# Design review: a nanobody against response regulator rcp1

Target, response regulator rcp1 from Cytophagales: MADDDADDRFLVKAALEDNRIKNPFVFFEDGENLLNYLFSIKDEPLPALLLLDLNMPKRDGRETLKLLRKDNRWKCIPIIIFSTSNAPEDIYSSYQLGADCYIIKPSNYEGLKQVLMSICKFWLGKDCEMD

Starting nanobody (VHH): QVQLQESGGGLVQPGGSLRLSCAASGFTFSFATFRWYRQAPGEEREFVAFISASGGSINYADSVKGRFTISRDNGKNTLYLQMNSLKPEDTAVYFCVALDAYGGLSWGQGTQVTVSS

Backbone model:
Amino acid sequence: MADDDADDRFLVKAALEDNRIKNPFVFFEDGENLLNYLFSIKDEPLPALLLLDLNMPKRDGRETLKLLRKDNRWKCIPIIIFSTSNAPEDIYSSYQLGADCYIIKPSNYEGLKQVLMSICKFWLGKDCEMD
Amino acid sequence: QVQLQESGGGLVQPGGSLRLSCAASGFTFSFATFRWYRQAPGEEREFVAFISASGGSINYADSVKGRFTISRDNGKNTLYLQMNSLKPEDTAVYFCVALDAYGGLSWGQGTQVTVSS
């Protein structure tokens, strides 16, 4: 997950623990740190899924999405845009840039738990590791 | 209220074709991402196909690549699965699954496909 908001990263981590989701989850402050991580793991398994916020400093979610889709090493990784924006233009432009999914961030913690469970079950299916 | 209803299943001979439909309501169809799953008797549910909200991202299970085509009609709020060159191992109940833009996950009731001589 790449997101510049420390509170959002903390709440996502807490919601994963409350859902008892055991899958490894790595957090980044921006798209540049995410890309640096992907470069560092050349001989390791790629992430099964990426969550990207749209608005981040240094390298935002749109720029990160473009770069991931151009590179043969990473262009097949499933990418979910995870944003507070419900604007149709943000949704459509994200899909035009190559997003697999667009999820609007919930306004409350119970909604966040539900969304993360839905993402795990839909995208990871049988690989969704739960207690 | 979210509803997904599959149709178009039936009995078909090997090498035949069927088109499954999934009629959806209760959410903004054009912002939802969809999958088809199938389940044979005594087996776990198996991924078949995926389509993004824009239709720009499409994936298939290796067992169905080149034979099945997923599509969507946003004007009719309907997801489709065109199944060609059907084999006995394609016999299963087929489910559509939706993930809407608010994270709502919904399953259809399923439609039976039987491939037998």

The site combines helices, a strand and a loop of the target. The binder's CDR1 reaches target Pro88 and Ile91, while CDR2 lies against helical Tyr95 and loop residue Asp100. CDR3 meets the strand at Ile103 and Ile104 and a helix at Ser118, and all three CDRs touch target Phe122.

Every structure and binding outcome here is computed, and nothing has been measured. Numbering is sequential along each chain, with no antibody scheme. Each candidate carries mutations in the binder and is compared with the parent sequence, the best design up to that point.

## The CDR loops around target Phe122, Tyr95 and Asp100

Predicted binding after L105W is much weaker. Binder Leu105 packs against target Ser118 and Phe122. Tryptophan keeps both and adds Lys121, and binder Phe31 gains a backbone hydrogen bond to target Tyr95. These gains do not explain the drop, though the double ring may be too bulky here.

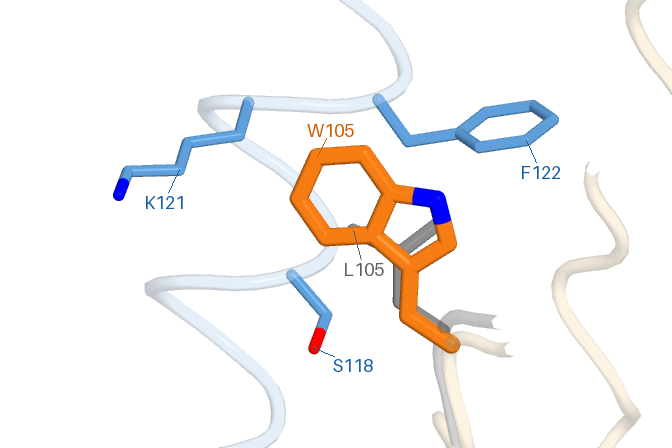
L105W beside target Ser118, Lys121 and Phe122, with the old side chain gray, the new one orange and target residues blue. These views use one predicted model apiece and draw its polar contacts as dashes; the description keeps to bonds found in a majority of the models.

Looking at S30F, the computed verdict is unfavorable. Neither serine nor phenylalanine at this CDR1 position holds a steady contact with the target. The cause is unclear, but the hydrophobic ring finds no partner to reward it.

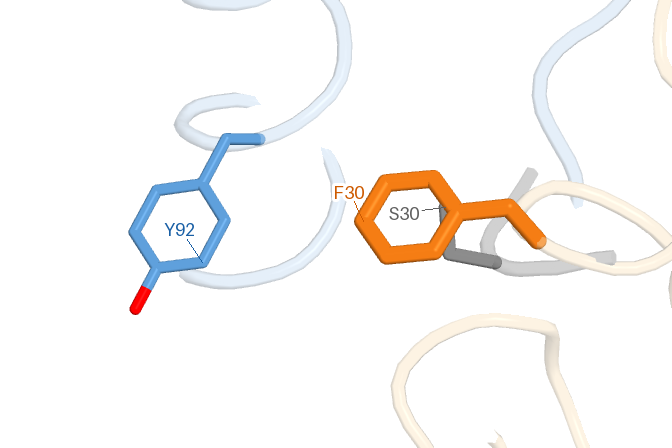
S30F, shown with target Tyr92.

Binding-wise, the S54N variant is predicted to be improved, and it becomes the parent sequence. Both residues rest against target Tyr95 from CDR2. Later models also show binder Asn54 hydrogen bonding to that tyrosine's backbone, so the longer reach of the amide may account for the gain.

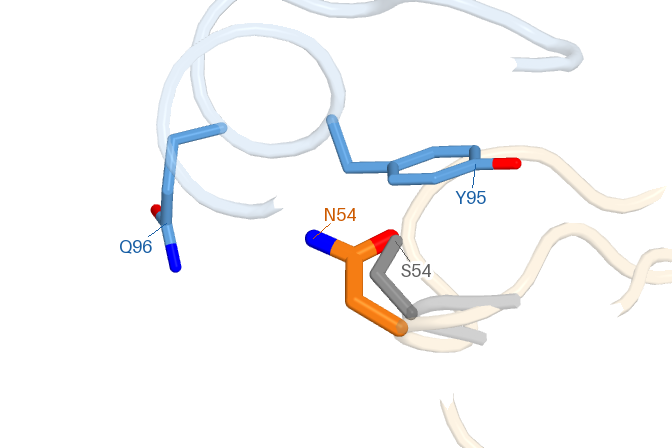
S54N, shown with target Tyr95 and Gln96.

In this binder, T33L reduces predicted binding. In the parent sequence, Thr33 hydrogen bonds to target Tyr95 and the backbone of target Asp100, and packs on Phe122. Leucine touches target Cys101, Phe122 and Trp123 but has no hydroxyl for those bonds. Binder Phe50 and Ser52 also lose packing, suggesting that this spot suits a small polar side chain.

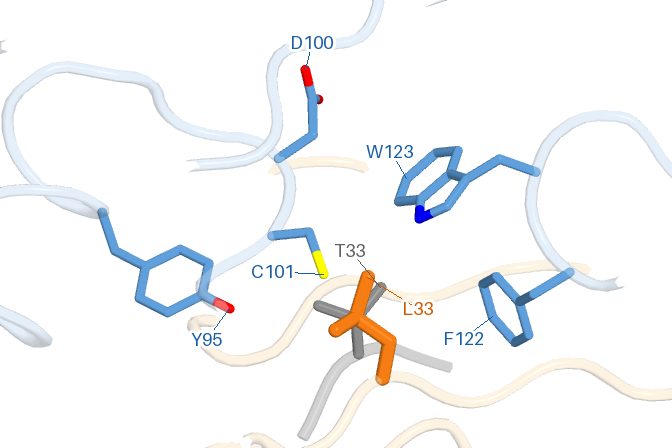
T33L among target Tyr95, Asp100, Cys101, Phe122 and Trp123.

With S57R installed, the nanobody is expected to be a superior binder, and the mutation is carried forward. Binder Ser57 offers just a hydrogen bond to target Asp100. Arginine forms a salt bridge with it, bonds to the backbone of target Lys75, and packs against Gly98 and Arg69. These additions apparently outweigh the like charge of that nearby target arginine.

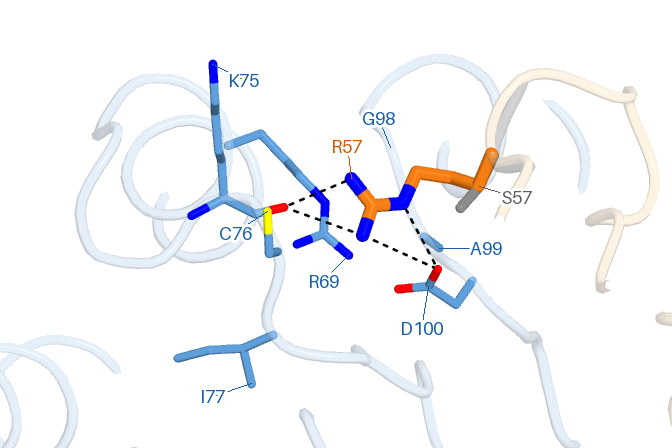
S57R, shown with target Arg69, Lys75, Gly98 and Asp100.

## CDR1, CDR3 and the target strand

Next comes F34H, which leaves predicted binding about the same, so the parent sequence stays. Phenylalanine and histidine both only graze target Phe122, leaving little at the interface to gain or lose.

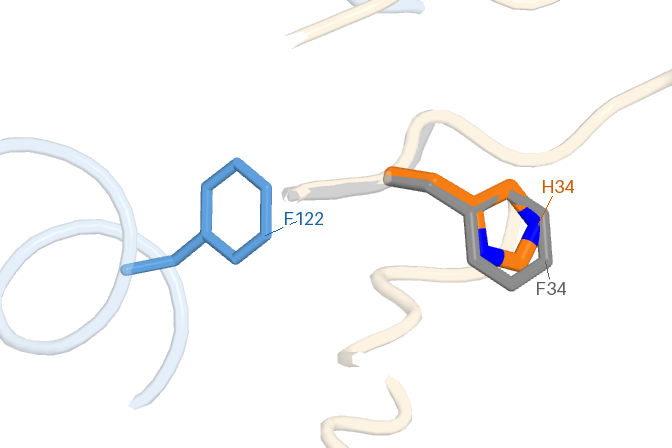
F34H, shown with target Phe122.

Modelled binding after F34N, R35I, D100E and A101W together is far weaker. Binder Ile35 still touches target Phe122 but cannot make the arginine's hydrogen bond to its backbone. Binder Trp101 keeps the backbone pairing with target Ile104 and adds packing there and on Asn86 and Ile91, while binder Leu105 loses target Ser118. Binder positions 34 and 100 have little contact before or after. The lost bond and the added bulk are both plausible causes, and this candidate cannot separate them.

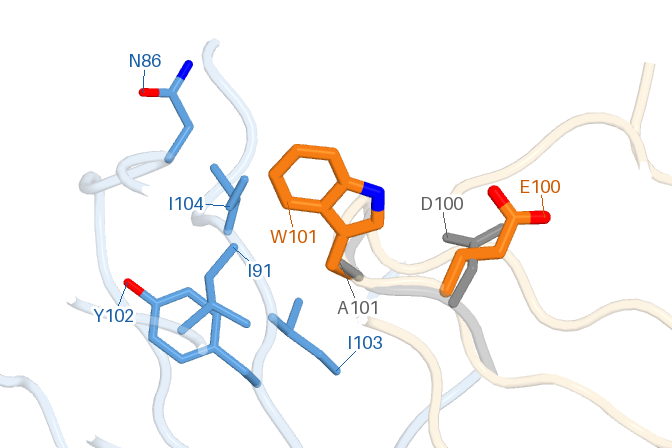
Binder mutations A101W and D100E near target Asn86, Ile91, Ile103 and Ile104.

For R35Y, A53L, N54I and A101F combined, the predicted verdict is strongly unfavorable. No reliable pose emerges, so the new contacts are unknown. In the parent sequence, binder Arg35, Asn54 and Ala101 bond to the target backbone at Phe122, Tyr95 and Ile104 respectively, and binder Ala53 rests on Tyr95. Replacing two polar side chains while enlarging two alanines may disturb too much at once.

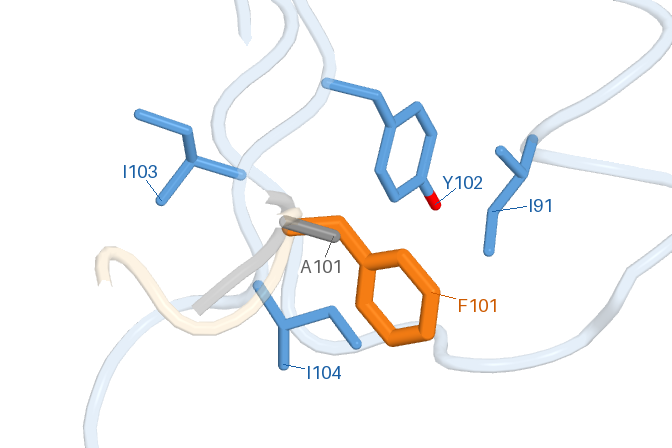
A101F, shown with target Ile91, Tyr102, Ile103 and Ile104.

Binding-wise, the T33S variant is computed to be essentially unchanged, and it is not adopted. Serine keeps the hydrogen bonds to target Tyr95 and the Asp100 backbone but gives up packing on Phe122. Set beside the leucine result, this suggests that the hydroxyl matters more than the methyl group.

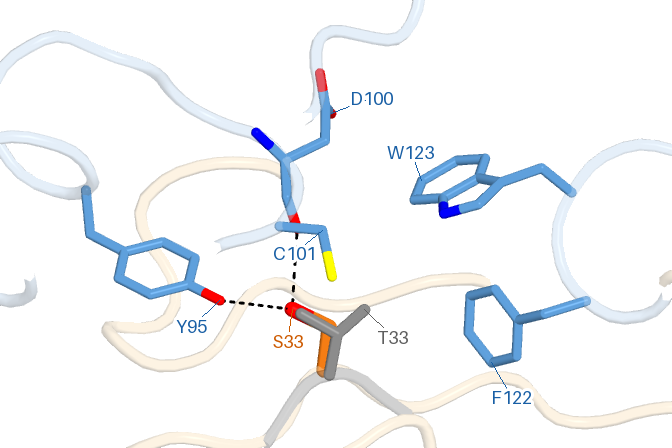
T33S among target Tyr95, Asp100, Cys101, Phe122 and Trp123.

In this binder, Y102N makes no real difference to predicted binding, and the tyrosine stays. Binder Tyr102 packs on target Ile104, whereas asparagine only brushes Ile103, Ile104 and Val115. The ring's contact therefore looks dispensable.

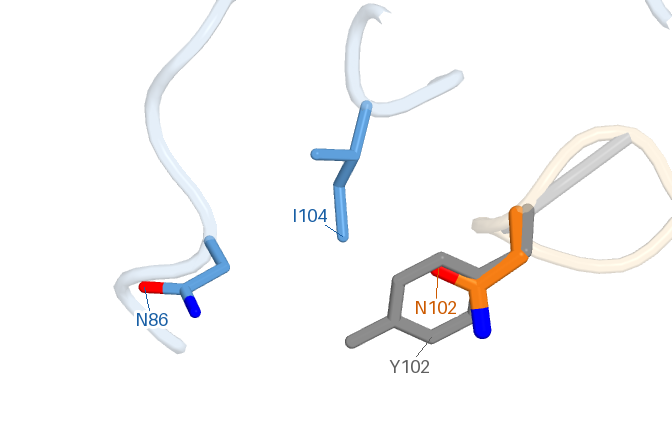
Binder mutation Y102N near target Asn86 and Ile104.

## The face over target Phe122 and Trp123

With L105Y installed, the nanobody is predicted to be a roughly equivalent binder, so leucine remains. Tyrosine keeps target Ser118 and Phe122 and adds Lys121, while binder Thr33 picks up target Trp123. Tryptophan reaches the same three residues in an earlier parent sequence and fares much worse, so the position may have room for one ring but not two.

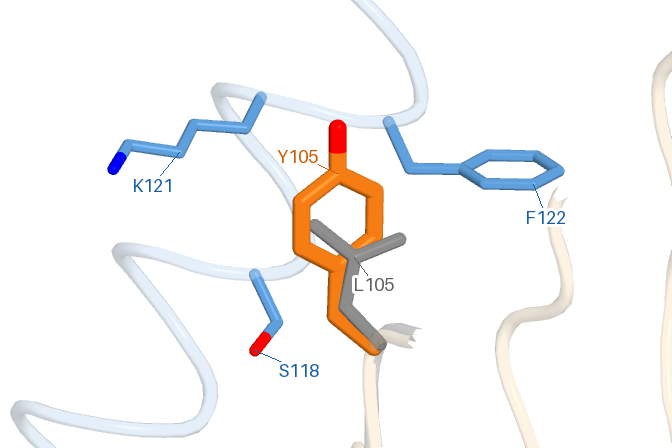
L105Y beside target Ser118, Lys121 and Phe122.

Consider S30R, F50L, L99A and L105E together: they are predicted to hurt binding badly. Binder Leu50 keeps only target Trp123, losing Asp100 and Phe122. Binder Ala99 loses target Cys101 and Ile103, and Glu105 loses Ser118 while placing a charge against Phe122. Binder Arg30 finds no steady partner. Binder Thr33 and Ser52 shed packing too, although Phe31 gains a backbone bond to target Tyr95. Thinner hydrophobic coverage is a likely cause, but no mutation can be singled out.

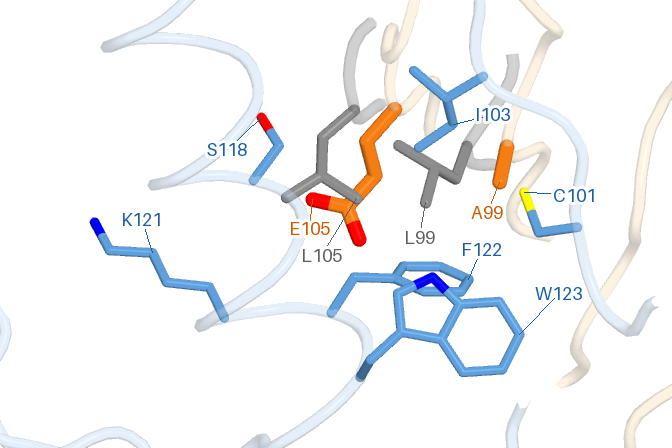
L99A and L105E, shown with target Cys101, Ile103, Ser118 and Phe122.

Computed binding after V97W is weaker. Binder Val97 packs on target Phe122, and tryptophan extends that contact to Lys121. Meanwhile binder Thr33 loses its hydrogen bond to target Tyr95, a hint that the large ring shifts the fit of its neighbors.

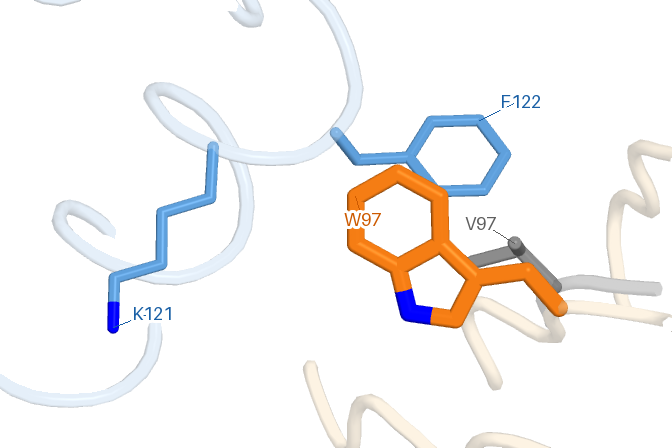
V97W beside target Lys121 and Phe122.

Looking at T33S, R35K, F50L and Y102H as a set, the predicted verdict is favorable, and all four enter the parent sequence. Binder Ser33 keeps the bond to the target's Asp100 backbone and the packing on Phe122, but loses the bond to Tyr95. Binder Lys35 preserves the bond to the Phe122 backbone. Binder Leu50 covers target Phe122 and Trp123 without touching Asp100, and His102 only skims target Ile104 and Val115.

Elsewhere, binder Arg57 trades packing on target Arg69 and Gly98 for bonds to the Cys76 and Ile77 backbone. Binder Phe31 gains a backbone bond to target Tyr95 as Ser52 leaves that residue. Slightly smaller side chains may let the surfaces settle together better. T33S alone is neutral, and the other three are not isolated, so the credit belongs to the combination.

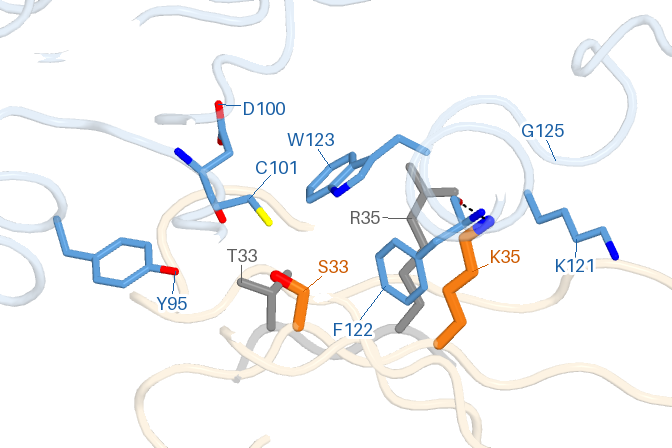
T33S and R35K, shown with target Tyr95, Asp100, Phe122 and Trp123.

## CDR2 and CDR1 beside target Asp100

Binding-wise, the S52Q variant is predicted to be severely impaired. Binder Ser52 simply packs on target Asp100. Glutamine adds a hydrogen bond to it and reaches Trp123, and binder Val97 regains target Phe122. However, binder Ser33, Asn54 and Arg57 lose their bonds to the target backbone at Asp100, Tyr95 and Ile77 respectively. The longer side chain probably wedges this network apart.

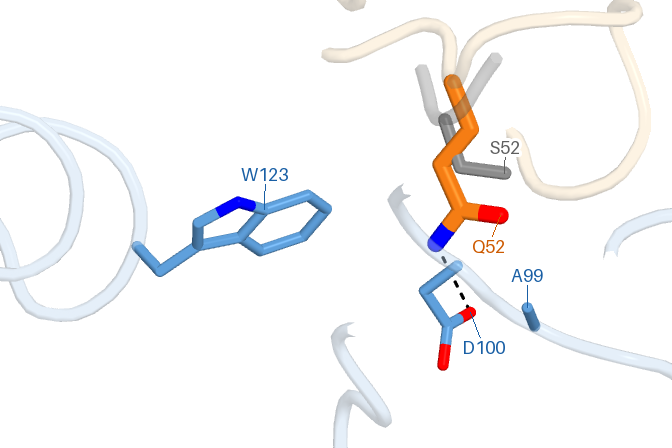
S52Q beside target Ala99, Asp100 and Trp123.

In this binder, R57E lowers predicted binding. Binder Arg57 forms a salt bridge with target Asp100, bonds to the backbone of Lys75, Cys76 and Ile77, and packs on Pro78 and Trp123. Glutamate loses all of this and sets a negative charge near target Asp100. Together with the serine comparison, this points to a preference for a long, positive hydrogen-bond donor.

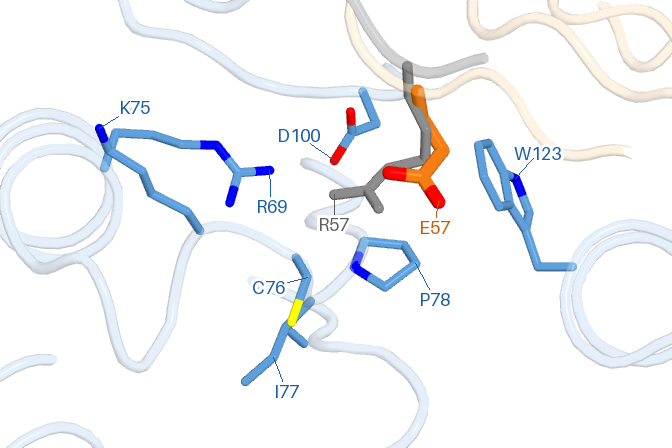
R57E, shown with target Arg69, Lys75, Cys76, Ile77, Pro78, Asp100 and Trp123.

With S33T, F34L, K35R and H102N installed, the nanobody is expected to be an inferior binder, and the parent sequence stands. Binder Thr33 regains the bond to target Tyr95 and touches Trp123. Binder Arg35 makes the same contacts as lysine, while Leu34 and Asn102 remain marginal. Binder Arg57 swings back toward target Arg69 and Gly98, losing its bonds to Cys76 and Ile77. Binder Phe31 loses its bond to target Tyr95 as Ser52 returns there. This reversal of the earlier rearrangement may explain the loss, though no single mutation can be blamed.

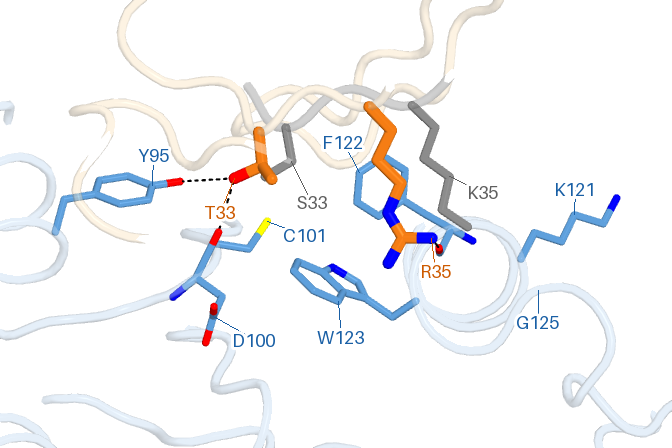
S33T and K35R, shown with target Tyr95, Asp100, Phe122 and Trp123.

## The resulting complex

The best design carries T33S, R35K, F50L, S54N, S57R and Y102H. Its modelled interface is confident, and it is predicted to bind far better than the starting nanobody.

Final sequence: QVQLQESGGGLVQPGGSLRLSCAASGFTFSFASFKWYRQAPGEEREFVALISANGGRINYADSVKGRFTISRDNGKNTLYLQMNSLKPEDTAVYFCVALDAHGGLSWGQGTQVTVSS

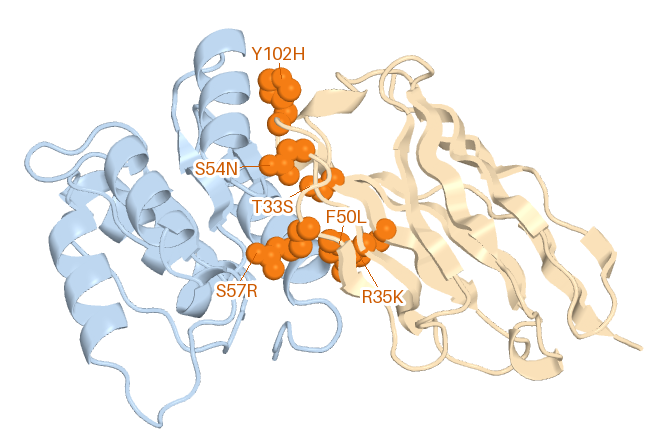
The whole final complex, with the target pale blue, the binder pale orange and side chains that differ from the start as orange spheres.

## What this target wants

The predictions favor moderately sized hydrophobic side chains around target Phe122, with leucines at binder positions 50, 99 and 105. Tyrosine is also tolerated at 105. Binder Phe31 covers target Pro88, Ile91 and Tyr92, though it is never varied.

They also favor hydrogen bonds to the target's backbone. That means serine or threonine at binder position 33, lysine or arginine at 35, and asparagine at 54. Arginine at 57 adds the salt bridge to target Asp100. Binder Ala101 and Gly103 use their own backbones to hold target Ile104 and Ser118, while binder positions 34 and 102 tolerate some change.

In the binder, the predictions argue against tryptophan at 97 or 105, leucine at 33, glutamine at 52, glutamate at 57 and phenylalanine at 30. Several of these touch more of the target yet fare worse, so a larger side chain is most promising when it leaves the neighboring hydrogen bonds intact.